How does a protein grip a surface that offers so few hydrogen-bonding side chains? Our target is a DUF1990 domain-containing protein from Mycobacteroides, and our site is a largely hydrophobic helical stretch, with basic residues at one end and strand and loop residues alongside. The binder is a nanobody. Every structure and outcome here comes from a predictive model, and real binding may differ.

The target sequence: MRPRALTYGPAGATCPGQHGWPATPSDLRRFEQTICLGRGDDIWRTAAHAVLHWEVKRRSGFRVAPDRPVSEGAEFLISFGWGRLAVHEPVRIVAVAATDTRRGFAYGTLPGHPVSGEEAFIVHRDDDGTVFLTLRSLTQPAPSGFWRTMFPALLLAQKVFRRRYLKSLLP

The starting nanobody: QVQLQESGGGLVQAGGSLRLSCAASGNTSGIDYMGWYRQAPGKEREFVAGIMDDDTLYADSVKGRFTISRDNAKNTVYLQMNSLKPEDTAVYYCAALSLRGFVAYWGQGTQVTVSS

Predicted structure:
Amino acid sequence: MRPRALTYGPAGATCPGQHGWPATPSDLRRFEQTICLGRGDDIWRTAAHAVLHWEVKRRSGFRVAPDRPVSEGAEFLISFGWGRLAVHEPVRIVAVAATDTRRGFAYGTLPGHPVSGEEAFIVHRDDDGTVFLTLRSLTQPAPSGFWRTMFPALLLAQKVFRRRYLKSLLP
Amino acid sequence: QVQLQESGGGLVQAGGSLRLSCAASGNTSGIDYMGWYRQAPGKEREFVAGIMDDDTLYADSVKGRFTISRDNAKNTVYLQMNSLKPEDTAVYYCAALSLRGFVAYWGQGTQVTVSS
Repeated sequence: MRPRALTYGPAGATCPGQHGWPATPSDLRRFEQTICLGRGDDIWRTAAHAVLHWEVKRRSGFRVAPDRPVSEGAEFLISFGWGRLAVHEPVRIVAVAATDTRRGFAYGTLPGHPVSGEEAFIVHRDDDGTVFLTLRSLTQPAPSGFWRTMFPALLLAQKVFRRRYLKSLLP
Repeated sequence: QVQLQESGGGLVQAGGSLRLSCAASGNTSGIDYMGWYRQAPGKEREFVAGIMDDDTLYADSVKGRFTISRDNAKNTVYLQMNSLKPEDTAVYYCAALSLRGFVAYWGQGTQVTVSS
């Protein structure tokens, strides 16, 4: 069986391993925001572990299956809500950053996801030991169907969830 | 179960104004998003304006002319439509969405007709 194709391209465009990232095509909505988590090795180790174990999503009300850390090429199902009304968001990890100063990953959307694009969660620290969480995303409407019609609502929902993500790793 | 009821549609001369209302009733505690969509004859339903908390979003074709607002005490969303054009003629639908399952609810629609 062939792997499912990502619904967007190019994969890895949020560049979680890099301080900066290139300009995107005009039809993809770009977002980046950083919050300070604190300072010191304990905060770094805790946040670096948490981000790679999906804790940004889990602490924001999502379930992520399977329950294991991210690895490049692995597929996950992110779910929100319960029962027959749950929303399922199939994704693939397209990049992992694992250096002394950056720990994070990017995932890309697979068919069935409510939107199309890529999202990255990055824990990083500077020379003085200050630790940050950075979110990056590239977003466009789903290719077709109900989710494309509801894209404006999903854009507004992203604002709510981004606030939750940014607060999710605060000590 | 949520029910949405639109009102305020009608016939108006170009350049005029209308205010649409959409009242939500039933089990409304989980509604996070409310918005307006429209469908002209022979066309696909299109987004007009949406609101979640204090954040709003508008289609380019209505920016500066339409304003969405929400009265949380009444579970009602409004669409103030100014400087109306014949191209605004459509059935206007209210929509609501819960973030907790992305369940969408739709009203039955109200006709807006803008004559030249």

Numbering is sequential along each chain, with no antibody scheme. Edits are always in the binder, and we compare each variant with the parent sequence, the best design so far.

## L57P

We begin in CDR2 with L57P, which is predicted to be strongly deleterious. The leucine lies against target P152, L155 and L156, but with proline the model cannot place the binder confidently. Proline shortens the hydrophobic reach and constrains the backbone, and either could be responsible.

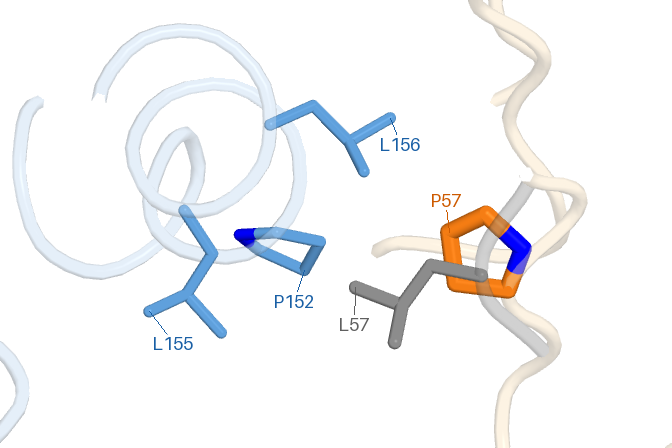
L57P beside target P152, L155 and L156, with the old side chain gray, the new one orange and the target blue. Only one of the repeated predictions is pictured each time, with dashes for its possible hydrogen bonds; some don't hold up in repeat predictions, and the text doesn't count them.

## Y33W and A104I

Together, Y33W in CDR1 and A104I in CDR3 are predicted to be deleterious. Tryptophan keeps the tyrosine's contacts with target A153 and L156, while isoleucine loses the alanine's contact with target F146 and only grazes M150. Added bulk may shift the fit, but we cannot say which edit matters.

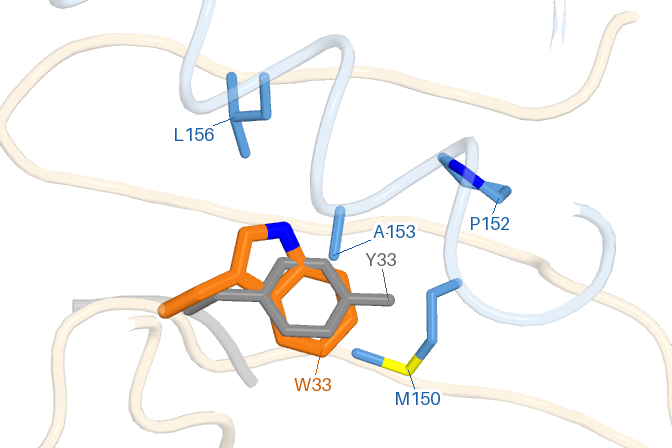
Y33W with target M150, P152, A153 and L156.

## G50F and V103W

The prediction for G50F with V103W is deleterious. The original residues only brush target L156 and L85, respectively, and the variant has no reliable docked structure. A light contact need not mean there is room for an aromatic ring.

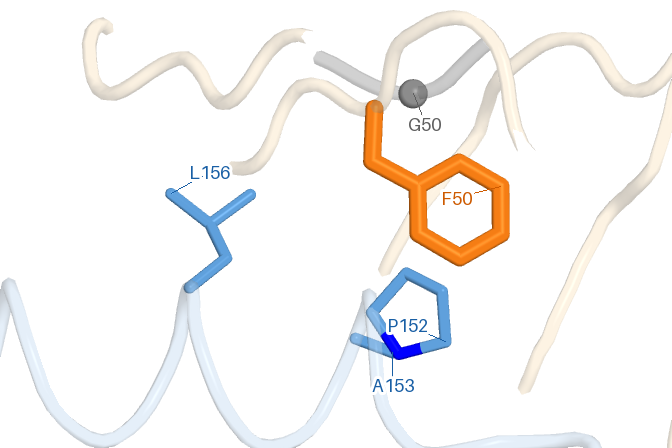
G50F with target P152, A153 and L156.

## I51V and L57A

Trimming two side chains with I51V and L57A is predicted to be deleterious. Position 51 skims target L156 either way. At 57, alanine gives up P152 and L155 and scarcely reaches L156, so lost leucine packing is the likelier cause.

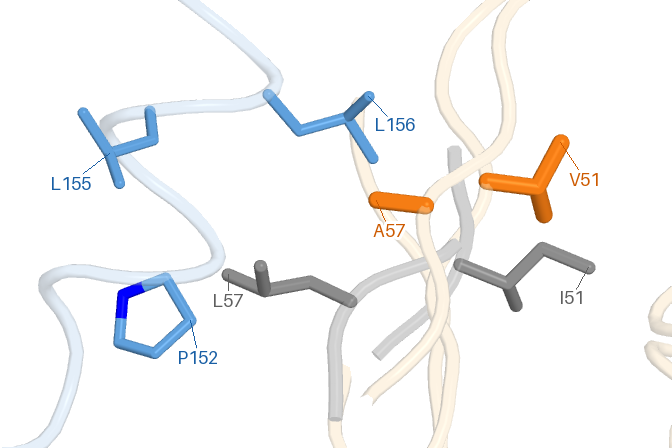
L57A and I51V with target P152, L155 and L156.

## M52I and L57H

Next come M52I and L57H, a pair predicted to be deleterious. The parent's methionine rests on target L156, A157 and V160, and the variant's placement is uncertain. Branching at 52 or polarity at 57 could each disturb this hydrophobic patch.

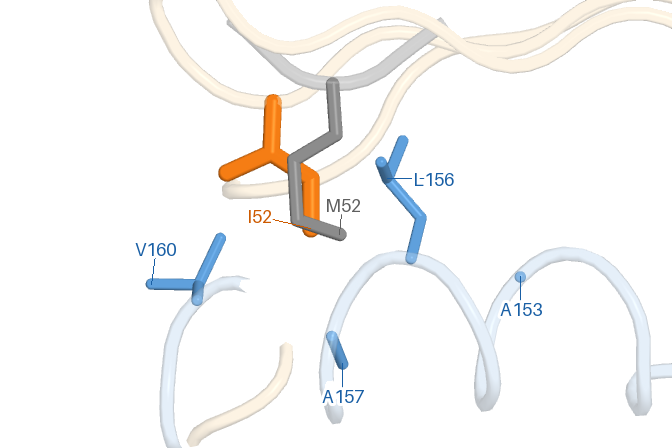
M52I with target A153, L156, A157 and V160.

## G50Q and F102W

For G50Q with F102W, we have a strongly deleterious prediction. Binder F102 sits against target V87, W147 and L154, and G50 lies close to L156. Both residues grow, so crowding is plausible, though the model gives no dependable pose to check.

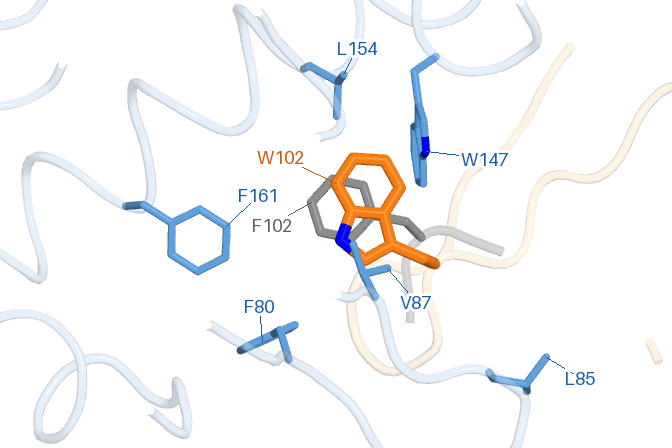
F102W, laid onto the earlier design's pose, with target F80, L85, V87, W147, L154 and F161.

## Y33R and R100K

Y33R combined with R100K is predicted to be strongly deleterious. The parent's Y33 meets target A153 and L156, and its R100 meets F80; the variant does not dock convincingly. Lysine preserves a charge, whereas arginine at 33 brings a new one to a nonpolar surface, making it the stronger suspect.

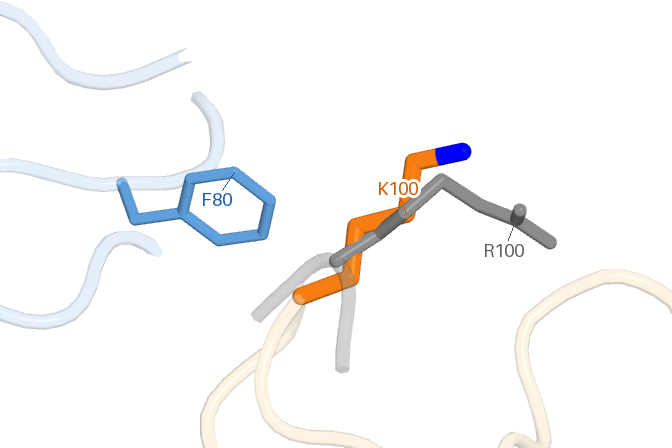
R100K, laid onto the earlier design's pose, with target F80.

## L99F

In CDR3, L99F is predicted to be neutral. Both side chains contact target A157, so the ring seems to fit without adding anything useful. We keep leucine.

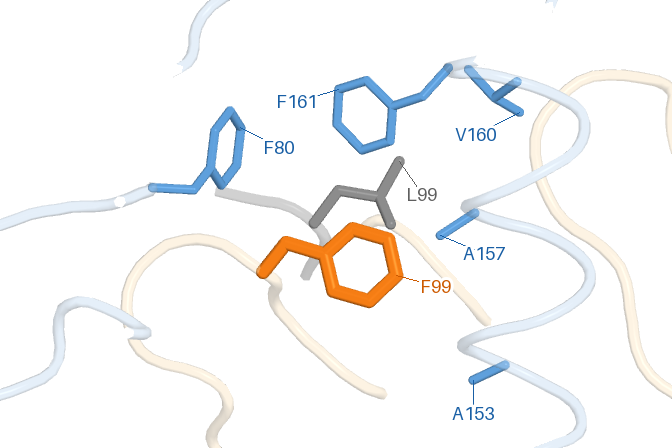
L99F with target F80, A153, A157, V160 and F161.

## Y33H and I51A

A deleterious effect is predicted for Y33H with I51A. Histidine holds on to target A153 but loses L156, while position 51 stays marginal to the interface. The smaller, more polar ring may cover the helix less well, although alanine could also weaken the nanobody's own packing.

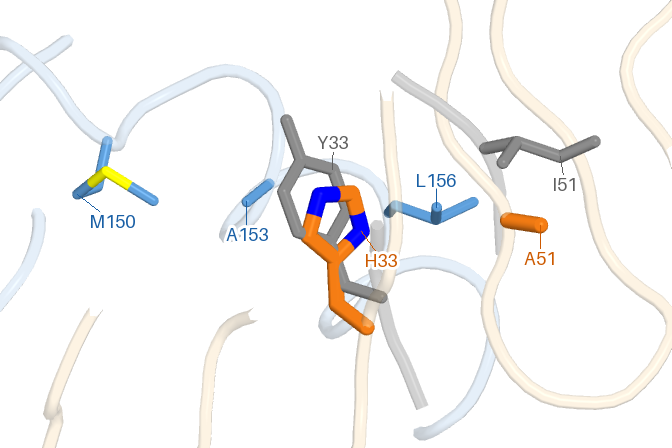
Y33H and I51A with target M150, A153 and L156.

## G101T

G101T comes out neutral in the prediction. Glycine lightly touches target L85 and V87, and threonine settles against L85. That firmer contact brings no clear gain, so glycine stays.

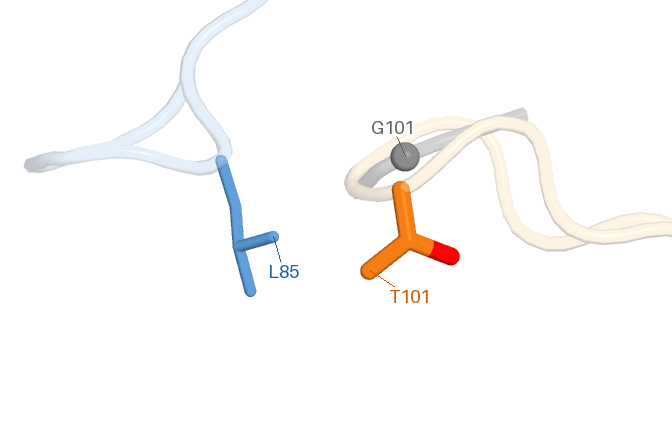
G101T with target L85, the old binder laid onto the new pose.

## T56G

Removing a side chain with T56G is predicted to be neutral. Threonine hardly reaches target L156, and glycine only skirts L156 and K159. This position apparently contributes little, and the parent sequence stands.

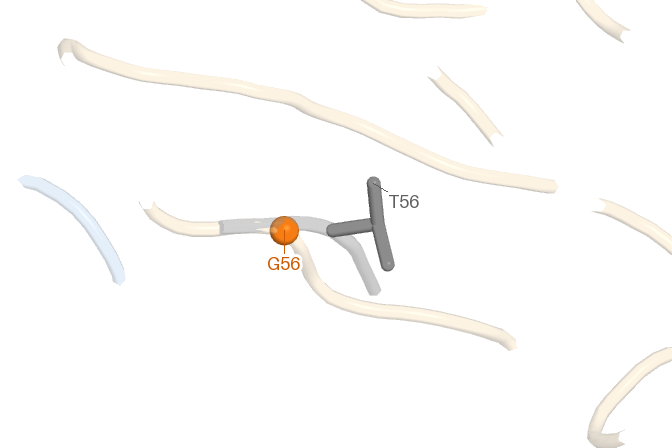
T56G, with no target residue close enough to be drawn.

## D55F

D55F is predicted to be beneficial. Aspartate contacts target K159, while phenylalanine spans K159, V160 and R163, and binder D54 gains a salt bridge to R163. Why might a ring suit a basic patch? Lysine and arginine have long hydrocarbon stems to lie against, and here the neighboring aspartate supplies the countercharge. This becomes the parent sequence.

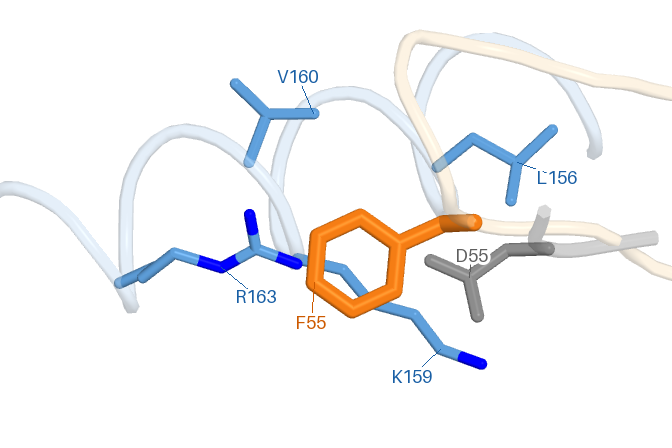
D55F with target L156, K159, V160 and R163.

## D53Q and F102A

The pair D53Q and F102A is predicted to be strongly beneficial. Position 53 still contacts target V160, now without a charge. At 102, alanine retains W147 but releases V87, P114 and L154. Hydrogen bonds from binder Y37 to the backbone of target T149, and between the backbones of binder G101 and target L85, also disappear.

In exchange, binder L97 reaches target F146, and binder A104 reaches M150. Perhaps the smaller residue lets CDR3 settle against the helical surface, though this variant cannot divide the credit. We carry both edits forward.

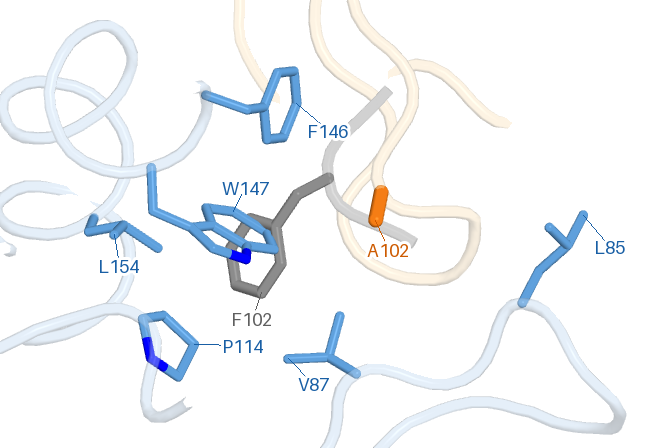
F102A with target L85, V87, P114, F146, W147 and L154.

## S98E and R100K

S98E with R100K gives a neutral prediction. Neither residue at 98 holds a steady target contact, and lysine lies on target F80 and G81 just as arginine does. That tolerance fits our earlier suspicion of Y33R, although the parent has since changed. Neither edit is kept.

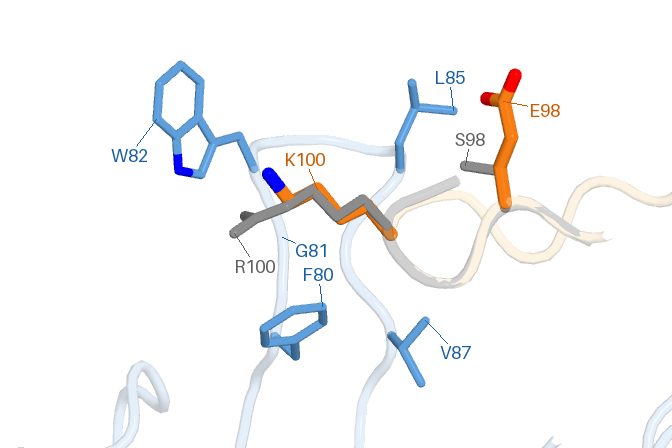
R100K and S98E with target F80, G81, W82, L85 and V87.

## F55V

On its own, F55V is predicted to be deleterious. Valine contacts target L156 and K159 but lets go of V160 and R163. Hydrophobicity alone seems insufficient, and the ring's reach probably matters.

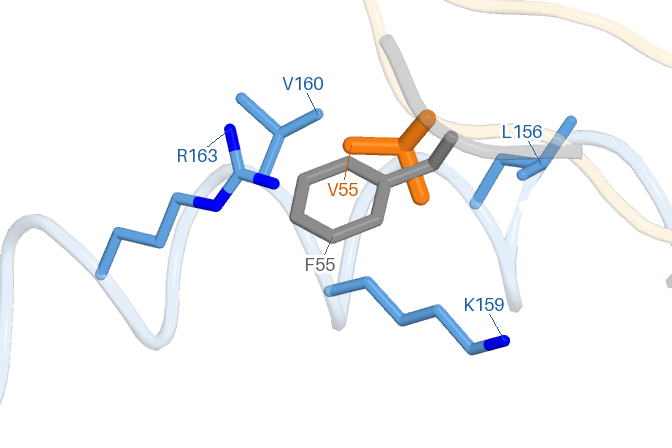
F55V with target L156, K159, V160 and R163.

## Y33F and R100G

A beneficial effect is predicted for Y33F with R100G. Phenylalanine keeps target A153 and L156 while shedding the hydroxyl. Glycine trades arginine's packing on F80 and G81 for glancing contacts from F80 to V87, and binder Y37 regains its hydrogen bond to the target T149 backbone. A less polar ring or a more flexible loop could explain the gain, and both edits enter the parent sequence.

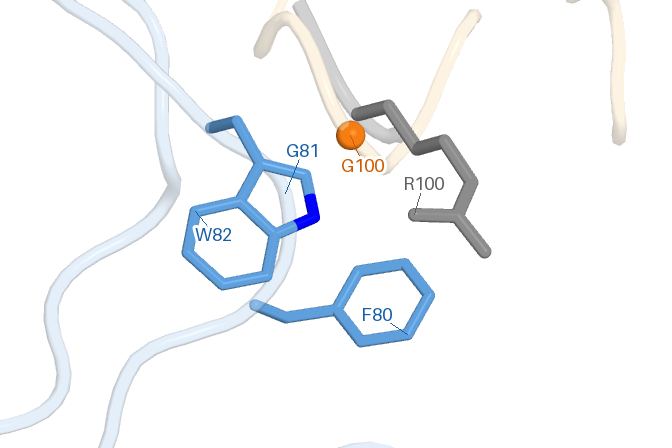
R100G with target F80, G81 and W82.

## A102F

Restoring phenylalanine with A102F is predicted to be deleterious. The ring adds target V87, F146 and L154 to alanine's W147 contact, and binder L99 gains target F161, but binder L97 loses F146. More contacts, then, need not make a better design. This single edit supports a small residue at 102, possibly because it leaves L97 room to pack.

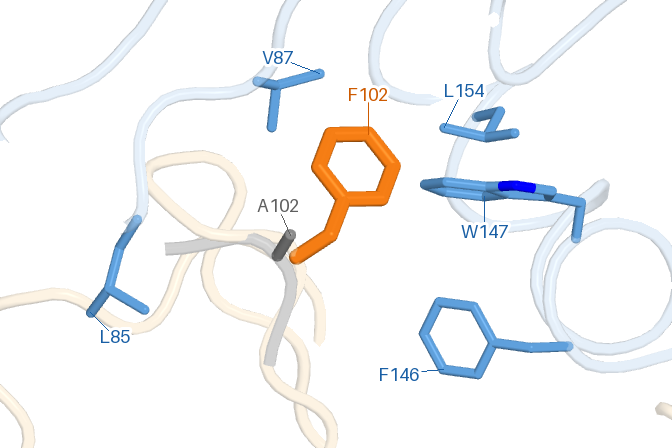
A102F with target L85, V87, F146, W147 and L154.

## What this target wants

The best design carries Y33F, D53Q, D55F, R100G and F102A. It is predicted to be a large improvement on the start, with a confidently modelled interface.

Its sequence: QVQLQESGGGLVQAGGSLRLSCAASGNTSGIDFMGWYRQAPGKEREFVAGIMQDFTLYADSVKGRFTISRDNAKNTVYLQMNSLKPEDTAVYYCAALSLGGAVAYWGQGTQVTVSS

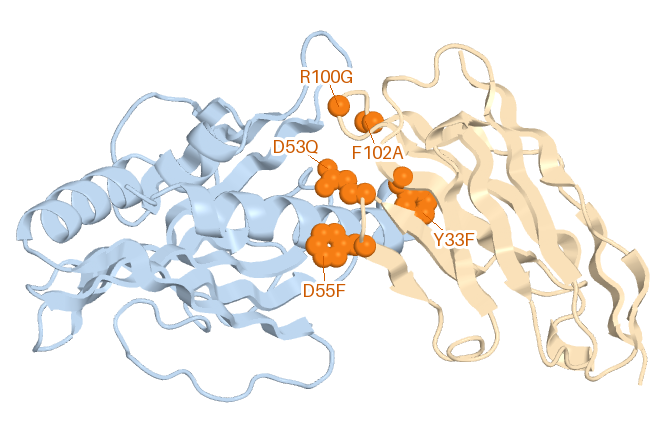
The final complex, with the target pale blue, the binder pale orange and side chains that differ from the start as orange spheres.

The predictions favor hydrophobic coverage of the target's helical face. Binder F33, F47, M52 and L57 cover the stretch from P152 to V160, while L97, A104 and W106 gather around F146 and M150, and L99 bridges F80 and A157. At the basic end, they favor a broad ring at 55, beside an aspartate at 54 that pairs with target R163. Binder Y37 adds a hydrogen bond to the target backbone.

They also favor alanine at 102, against target W147. Glutamine at 53, glycine at 100 and phenylalanine at 33 belong to the favored design, but each was tested only alongside another edit.

The clearest things to avoid are proline at 57, valine in place of the ring at 55, and phenylalanine at 102. Paired edits also caution against other replacements for L57, bulk at 50, and a larger, charged or more polar residue at 33. In these predictions, where a hydrophobic side chain sits matters more than how much of the target it touches.